Student: The target is the chemotaxis-specific methylesterase from Pseudomonadota, or possibly one domain of it: MSKIRVLSVDDSALMRQIMTEIINSHSDMEMVATAPDPLVARDLIKKYNPDVLTLDVEMRAWTASIFWKN

The starting nanobody, numbered sequentially like the target, is: QVQLVESGGGLVQAGGSLRLACIASGRTSSIFASAWFRQAPGKEREFVAAITSALGTTYYGESVKGRFTISRDNAKNTVYLQMNRLKPEDTAVYFCAARVFISGSRGVVIYKTFWGQGTQVTVSS

Modelled complex:
């Protein structure tokens, strides 16, 4: 079975590091990229095509706005 | 929907110990990770320790590894930070944080981080 491929968006570098360690500690998941903001995330989603996107609730509206406009 | 209250801060001499507690209330069953951060005057907020809710895996900042221990008591909805062999450079406001699952649908997981108001720890030489 292939691993679930995760991309996390969080403006805290420390939290991105912690999320990476948490995700990669599970044998059925891997963190393929992290992004500090939705603009970087958009490019990384195109590059890595993740299965799951995790994001802070405050970033949901900003992320949706960027993707809908583009 | 989750409130966090820290306690246990205070003044302690170098070499001493303190135990911080972070009591969570509200939708505590949705907390998937808890952490302690600290901020000294004029510095950026620094990661201290984290613990995951499912497996209880712990993570530590390099400057506190071997001296601090994070733990939890699920029956009390409380996360602890045991701080031993305290140094003056450990002086800071210590913040509890919790990451709470909000919702999930096909390919998107939303979370929110809740923070306590902080408790002061002062280590005198």
């Amino acid at each position: 079975m292939s691993k679930i491929r995760v991309l996390s968006v969080d403006d805290s570098a420390l939290m991105r590091q912690i999320m990476t360690e948490i995700i990669n500690s599970h044998s059925d998941m891997e963190m393929v990229a992290t992004a500090p903001d939705p603009l970087v995330a958009r490019d990384l989603i195109k590059k890595y095509n993740p299965d799951v996107l995790t994001l802070d609730v405050e970033m949901r509206a900003w992320t949706a706005s960027i993707f809908w406009k583009n | 929907q989750v409130q966090l209250v820290e306690s246990g801060g205070g003044l302690v001499q170098a070499g001493g110990s303190l135990r911080l507690a972070c009591i969570a209330s509200g939708r505590t069953s949705s907390i998937f990770a808890s952490a302690w951060f600290r901020q000294a005057p004029g510095k950026e907020r620094e990661f201290v320790a984290a613990i995951t809710s499912a497996l209880g895996t712990t993570y530590y900042g390099e400057s506190v590894k071997g001296r601090f221990t994070i733990s939890r008591d699920n029956a009390k909805n409380t996360v602890y930070l045991q701080m031993n062999r305290l140094k003056p450079e450990d002086t800071a406001v210590y913040f509890c944080a919790a990451r709470v699952f909000i919702s999930g649908s096909r390919g998107v997981v939303i979370y929110k981080t809740f923070w306590g108001q902080g408790t002061q720890v002062t280590v005198s030489s």

Tutor: All structures and binding outcomes here are predictions from modelled interfaces, not measurements.

Student: The first variant changes binder Ala54 to Val in CDR2, and Gly107 to Ile, Val109 to Thr and Ile110 to Gly in CDR3. What happens?

Tutor: The starting design has no reliable placement on the target, so the old contacts are unknown. The variant scores below it and cannot be placed either, leaving no structural explanation. The start remains our reference, the best design so far.

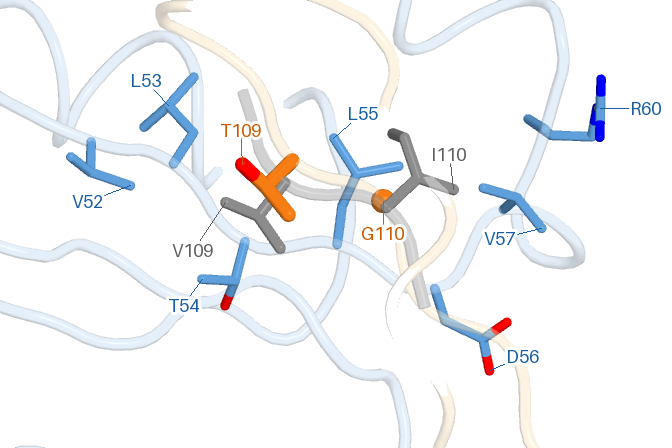
Val109 to Thr and Ile110 to Gly by target residues Val52 to Val57 and Arg60, with old side chains gray, new ones orange and target residues blue. In every panel, a dashed line is a polar contact in that particular model; the description keeps to bonds found in a majority of the models.

Student: What about Ile110 to Leu alone?

Tutor: Predicted binding is improved, and this becomes the reference. The nanobody now settles into a definite position, with Leu110 against target Leu55, Val57 and Arg60. Leucine branches farther from the backbone than isoleucine, which may fit this largely greasy patch better.

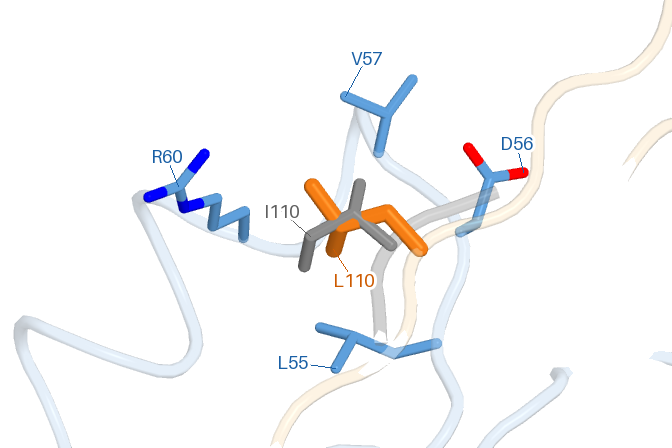
Ile110 to Leu beside target Leu55, Asp56, Val57 and Arg60.

Student: And Tyr59 to Ser, in CDR2?

Tutor: Tyr59 lies against Leu14, Gln17 and Ile18 on a target helix and hydrogen-bonds to its Glu21. The variant is a far poorer predicted binder, with no dependable pose. Serine keeps a hydroxyl but probably cannot reach Glu21 or cover the surface the ring did.

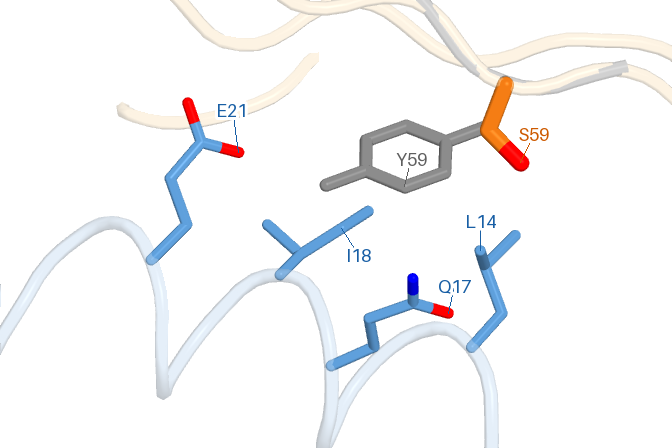
Tyr59 to Ser, laid onto the reference pose, with target Leu14, Gln17, Ile18 and Glu21.

Student: Suppose we combine Thr52 to Arg in CDR2 with Phe101 to Trp and Lys112 to Phe in CDR3.

Tutor: Thr52 grazes target Ile18 and Glu21, Phe101 rests on Met19, and Lys112 on Val57. The combination is expected to hurt, and the placement becomes uncertain. All three replacements are bulkier, so crowding is plausible, but none can be singled out.

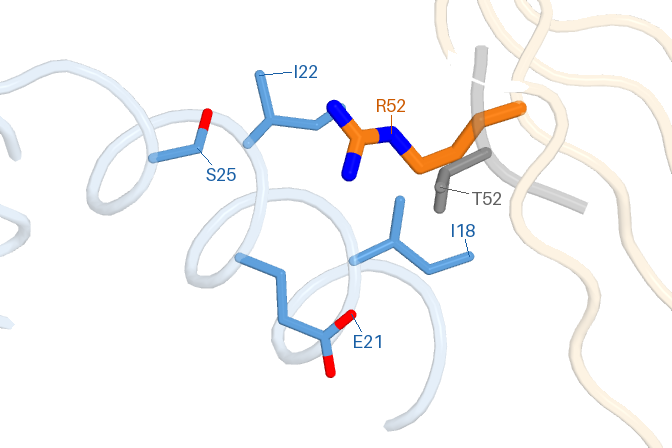
Thr52 to Arg near target Ile18, Glu21, Ile22 and Ser25.

Student: What does Leu110 to Glu do?

Tutor: Leu110 covers target Leu55, Val57 and Arg60. Predicted binding is essentially unchanged, so leucine stays. Glutamate gives up Leu55 and Val57 but forms a salt bridge with Arg60, while binder Val108 settles against target Leu53. The gains seem to offset the lost hydrophobic contact.

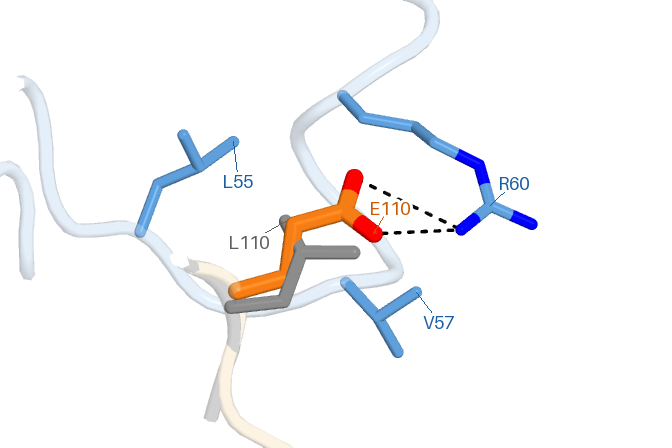
Leu110 to Glu with target Leu55, Val57 and Arg60.

Student: How about Leu55 to Asp, Tyr59 to Phe and Val108 to Thr on the binder?

Tutor: Binder Leu55, in CDR2, touches target Ser25, Tyr59 sits on the helix bonded to Glu21, and Val108 brushes target Leu53 and Leu55. This variant is predicted to bind more weakly and has no trustworthy pose. Phenylalanine cannot make the hydrogen bond, and aspartate might repel Glu21, but the effects cannot be separated.

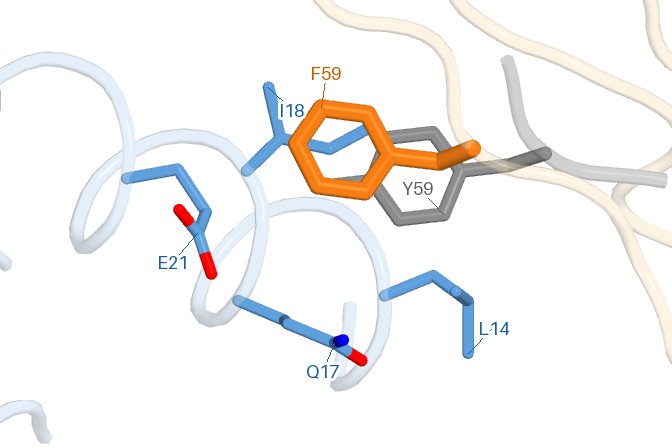
Tyr59 to Phe with target Leu14, Gln17, Ile18 and Glu21.

Student: And Lys112 to Tyr by itself?

Tutor: The lysine leans on target Val57. Predicted binding is reduced, and the model no longer places the nanobody reliably. A rigid ring may fit poorly where a flexible chain can adjust.

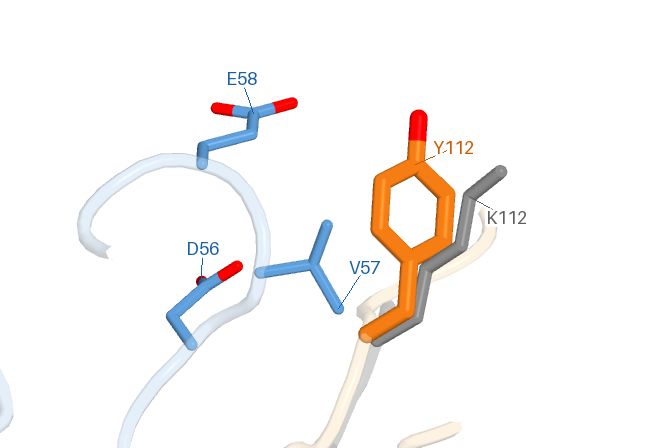
Lys112 to Tyr near target Asp56, Val57 and Glu58.

Student: What of Thr57 to Glu, in CDR2?

Tutor: Thr57 touches target Glu21 and hydrogen-bonds to it. The variant scores below the reference, without a clear pose. Replacing a hydrogen-bond donor with a negative charge probably repels that glutamate.

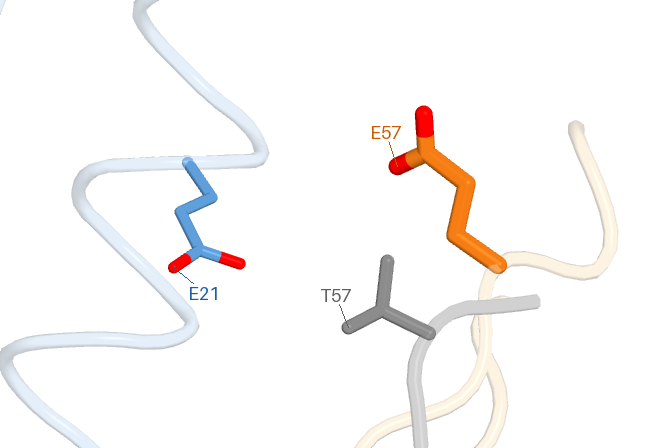
Thr57 to Glu beside target Glu21.

Student: What if Val109 changes to Asn?

Tutor: The backbone of Val109 hydrogen-bonds to that of target Leu53 and Leu55, pairing CDR3 with a target strand. Predicted binding is sharply reduced, and no convincing pose remains. Valine favors an extended strand far more than asparagine does, so the side chain may matter even though the bonds come from the backbone.

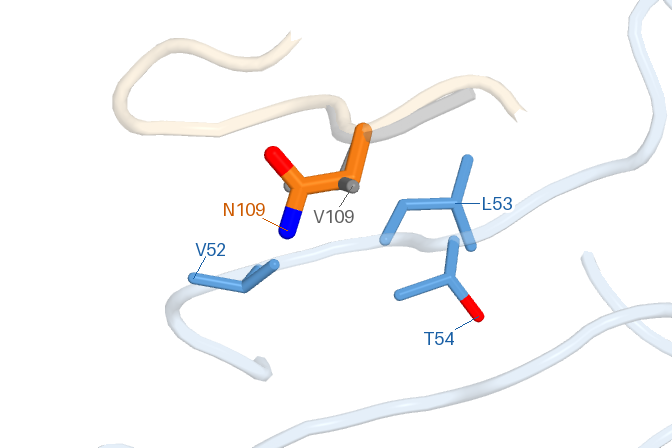
Val109 to Asn alongside target Val52, Leu53 and Thr54.

Student: And binder Leu55 to Met?

Tutor: The leucine rests against target Ser25. Predicted binding stays about level, and the reference stands. Methionine only skims Glu21, suggesting that this position contributes little.

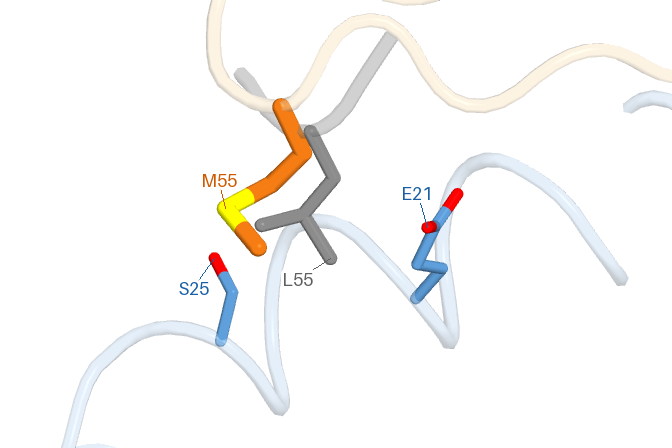
Binder Leu55 to Met near target Glu21 and Ser25.

Student: How does Arg99 to Tyr, in CDR3, fare?

Tutor: Arg99 forms a salt bridge with target Asp10 and touches Met15. The variant is predicted to bind much more tightly and becomes the reference. Tyrosine loses the salt bridge but keeps Met15, while binder Phe32 gains contact with Met15, and Tyr111 with Met15 and Met19. An aromatic cluster around these methionines is apparently worth more than a charge pair, which is costly to strip of water.

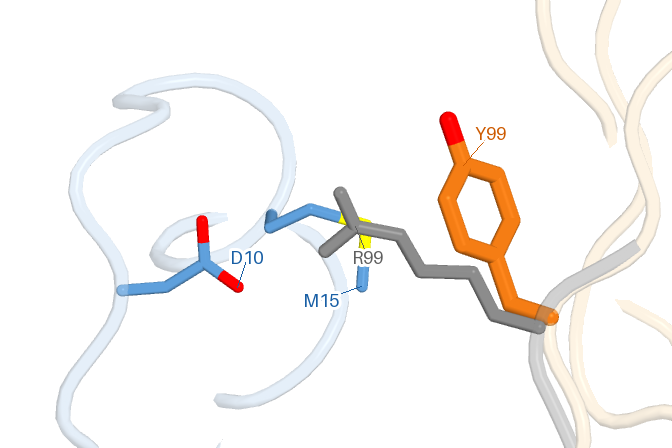
Arg99 to Tyr with target Asp10 and Met15.

Student: Now take Ala54 to Val, Ser103 to Asp, Gly104 to Ser and Gly107 to His.

Tutor: Of the old residues, only Gly107 has a consistent contact, a backbone hydrogen bond with target Leu53. Together these substitutions are expected to help, and all are carried forward. His107 keeps that bond, adds one to the backbone of target Asp51 and touches Phe67. Binder Val108 gains target Thr63 and Phe67, and Val109 takes over Thr54 from Tyr111. The other three new residues make no lasting contact, so histidine is a plausible contributor, though it is not isolated.

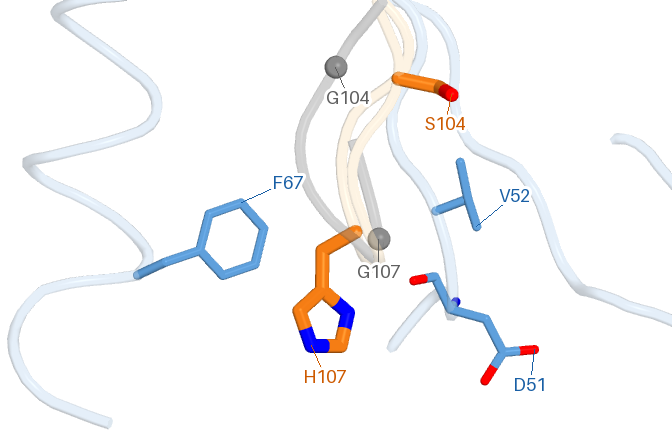
Gly107 to His and Gly104 to Ser near target Asp51, Val52 and Phe67.

Student: What about Tyr99 to Arg, Ile102 to Leu, His107 to Gly and Leu110 to Thr?

Tutor: Tyr99 touches target Met15, Ile102 touches Val57, His107 holds Asp51, Leu53 and Phe67, and Leu110 covers Leu55, Val57 and Arg60. The variant scores far below the reference. Leu102 and Thr110 keep the same partners, but Gly107 retains only Leu53. Arg99 regains Asp10, while binder Phe32 loses Met15 and Ile18, and Ala33 loses Ile18. Undoing the aromatic cluster probably accounts for part of the drop, given the earlier comparison at position 99.

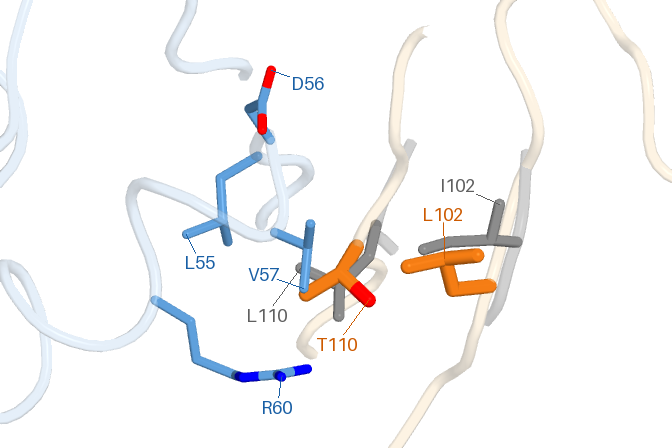
Leu110 to Thr and Ile102 to Leu with target Leu55, Asp56, Val57 and Arg60.

Student: And binder Leu55 to Asn?

Tutor: In this reference the leucine lies against target Glu21. Predicted binding hardly moves, so the substitution is not adopted here. Asparagine just grazes Ser25, consistent with a tolerant position at the rim.

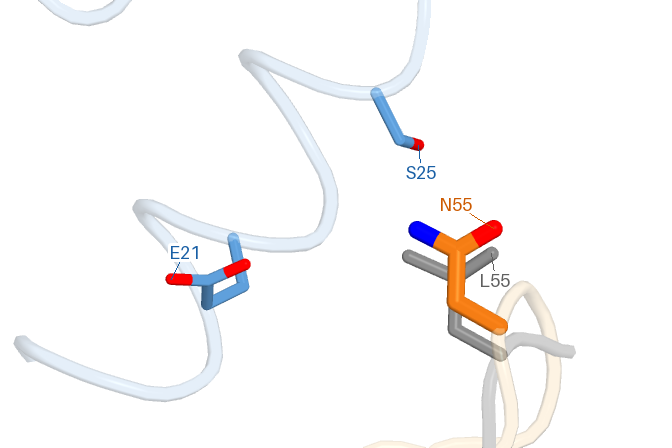
Binder Leu55 to Asn near target Glu21 and Ser25.

Student: What happens with Phe32 to Tyr in CDR1, plus Thr57 to Ala, Ile102 to Val and Leu110 to Val?

Tutor: Phe32 nestles among target Met15, Ile18, Met19 and Ile22. Thr57 bonds to Glu21, Ile102 touches Val57, and Leu110 spans Leu55, Val57 and Arg60. This is a much poorer predicted binder. Tyr32 and binder Ala33 and Thr52 all lose Ile18, and neither Ala57 nor Thr52 bonds to Glu21. Val102 merely brushes Arg60, and Val110 keeps only Val57. A hydroxyl in a greasy site and shorter side chains elsewhere could each contribute.

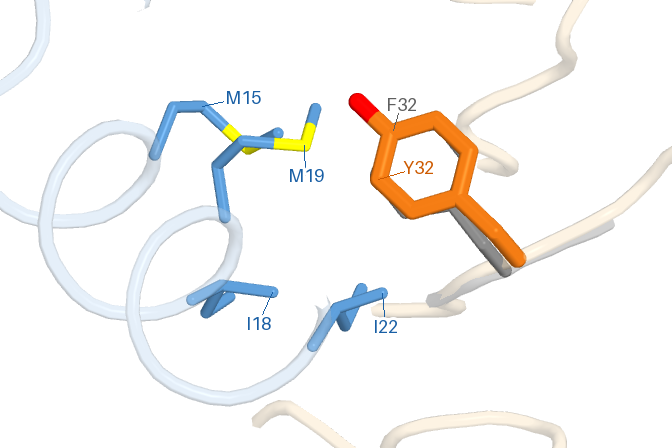
Phe32 to Tyr among target Met15, Ile18, Met19 and Ile22.

Student: What does Lys112 to Glu do?

Tutor: Lys112 still leans on target Val57. Reversing its charge leaves predicted binding about unchanged, and the reference stays. Glutamate keeps that contact, so a flexible chain seems to matter more than its charge.

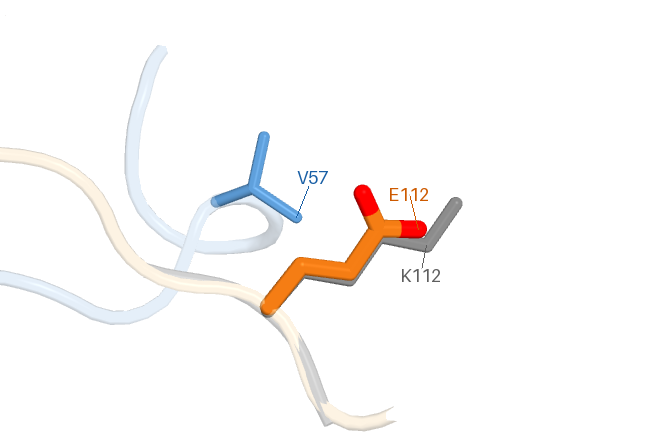
Lys112 to Glu beside target Val57.

Student: And binder Leu55 to Asn, Ile102 to Val and Lys112 to Glu together?

Tutor: The leucine touches target Glu21, and the other two touch Val57. The variant scores above the reference and replaces it. Asn55 skims Glu21 and Ser25, while Val102 and Glu112 keep Val57. Binder Asp103 gains a salt bridge with target Arg60 and His107 meets Trp68, although Val108 loses Leu55 and Phe67. Asn55 and Glu112 were each neutral alone, so either Val102 or the combination may let CDR3 settle differently.

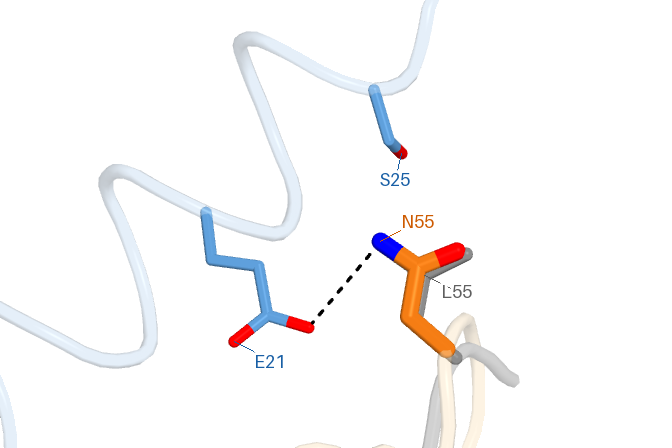
Binder Leu55 to Asn with target Glu21 and Ser25.

Student: Consider Tyr59 to Arg, Asp103 to Gly, Leu110 to Ile and Tyr111 to Arg.

Tutor: Tyr59 lies on the helix, bonded to target Glu21, Asp103 pairs with Arg60, and Leu110 covers its usual patch. Tyr111 hydrogen-bonds to Asp10, touches Met15, Met19, Leu55 and Asp56, and pairs its backbone with Leu55 and Val57. Predicted binding is greatly reduced. Arg59 forms a salt bridge with Glu21 but abandons Leu14, Gln17 and Ile18. Arg111 forms salt bridges with Asp10 and Asp56 but loses side-chain contact with Met19 and Leu55. Gly103 loses Arg60, while Ile110 keeps the same partners. The new charge pairs probably cannot repay the lost aromatic packing, though no substitution is isolated.

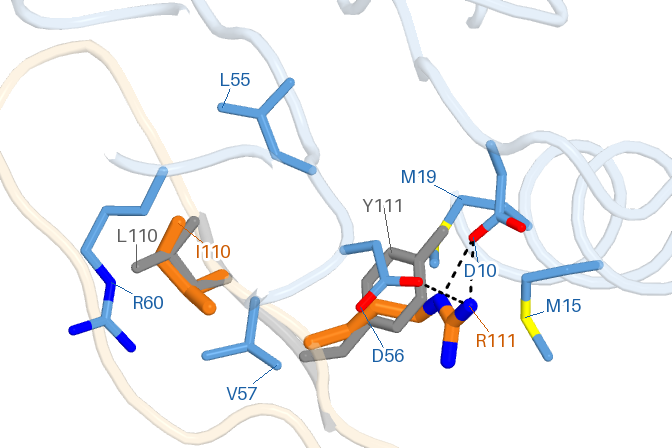
Tyr111 to Arg and Leu110 to Ile with target Asp10, Met15, Met19, Leu55, Asp56, Val57 and Arg60.

Student: And Ala33 to Val, in CDR1?

Tutor: Ala33 sits against target Ile18. Predicted binding is about the same, so alanine stays. Valine lightly touches Ile18 and Ile22, and binder Tyr59 gains packing against Glu21, but Phe32 loses Ile18 and Thr52 loses Glu21. The extra bulk seems only to reshuffle contacts.

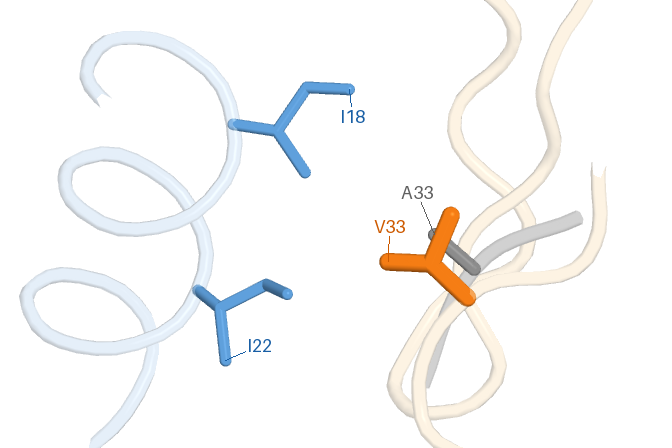
Ala33 to Val near target Ile18 and Ile22.

Student: Which design comes out best overall?

Tutor: The reference that gained Asn55, Val102 and Glu112, which also carries Val54, Tyr99, Asp103, Ser104, His107 and Leu110. It is a far better predicted binder than the start, with a confidently modelled interface: QVQLVESGGGLVQAGGSLRLACIASGRTSSIFASAWFRQAPGKEREFVAAITSVNGTTYYGESVKGRFTISRDNAKNTVYLQMNRLKPEDTAVYFCAAYVFVDSSRHVVLYETFWGQGTQVTVSS

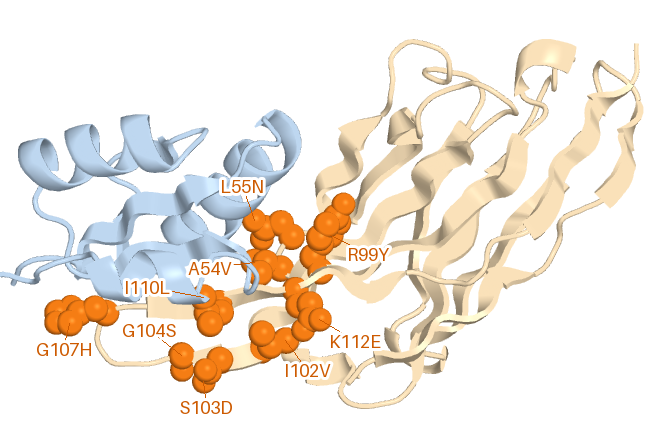
The final complex, with the target pale blue, the binder pale orange and side chains that differ from the start as orange spheres.

Student: So what does this target want from a binder?

Tutor: The predictions favor aromatic cover for its hydrophobic helix face. Binder Phe32, Tyr99, Phe101 and Tyr111 gather around target Met15 and Met19, while Tyr59 covers Leu14 and Ile18. Target Glu21 suits neutral hydrogen-bond donors, supplied by Thr52, Thr57 and Tyr59.

They also favor an extended CDR3 whose backbone pairs with target Leu53, Leu55 and Val57 through His107, Val109 and Tyr111, with a strand-forming side chain at 109. Leucine suits binder position 110, though glutamate does about as well, and Asp103 offers target Arg60 a partner. Binder position 55 accepts leucine, methionine or asparagine, and 112 takes a flexible chain of either charge.

The predictions argue against serine at binder position 59, glutamate at 57, asparagine at 109 and a ring at 112. They also discourage trading aromatic packing for a salt bridge, most clearly at position 99.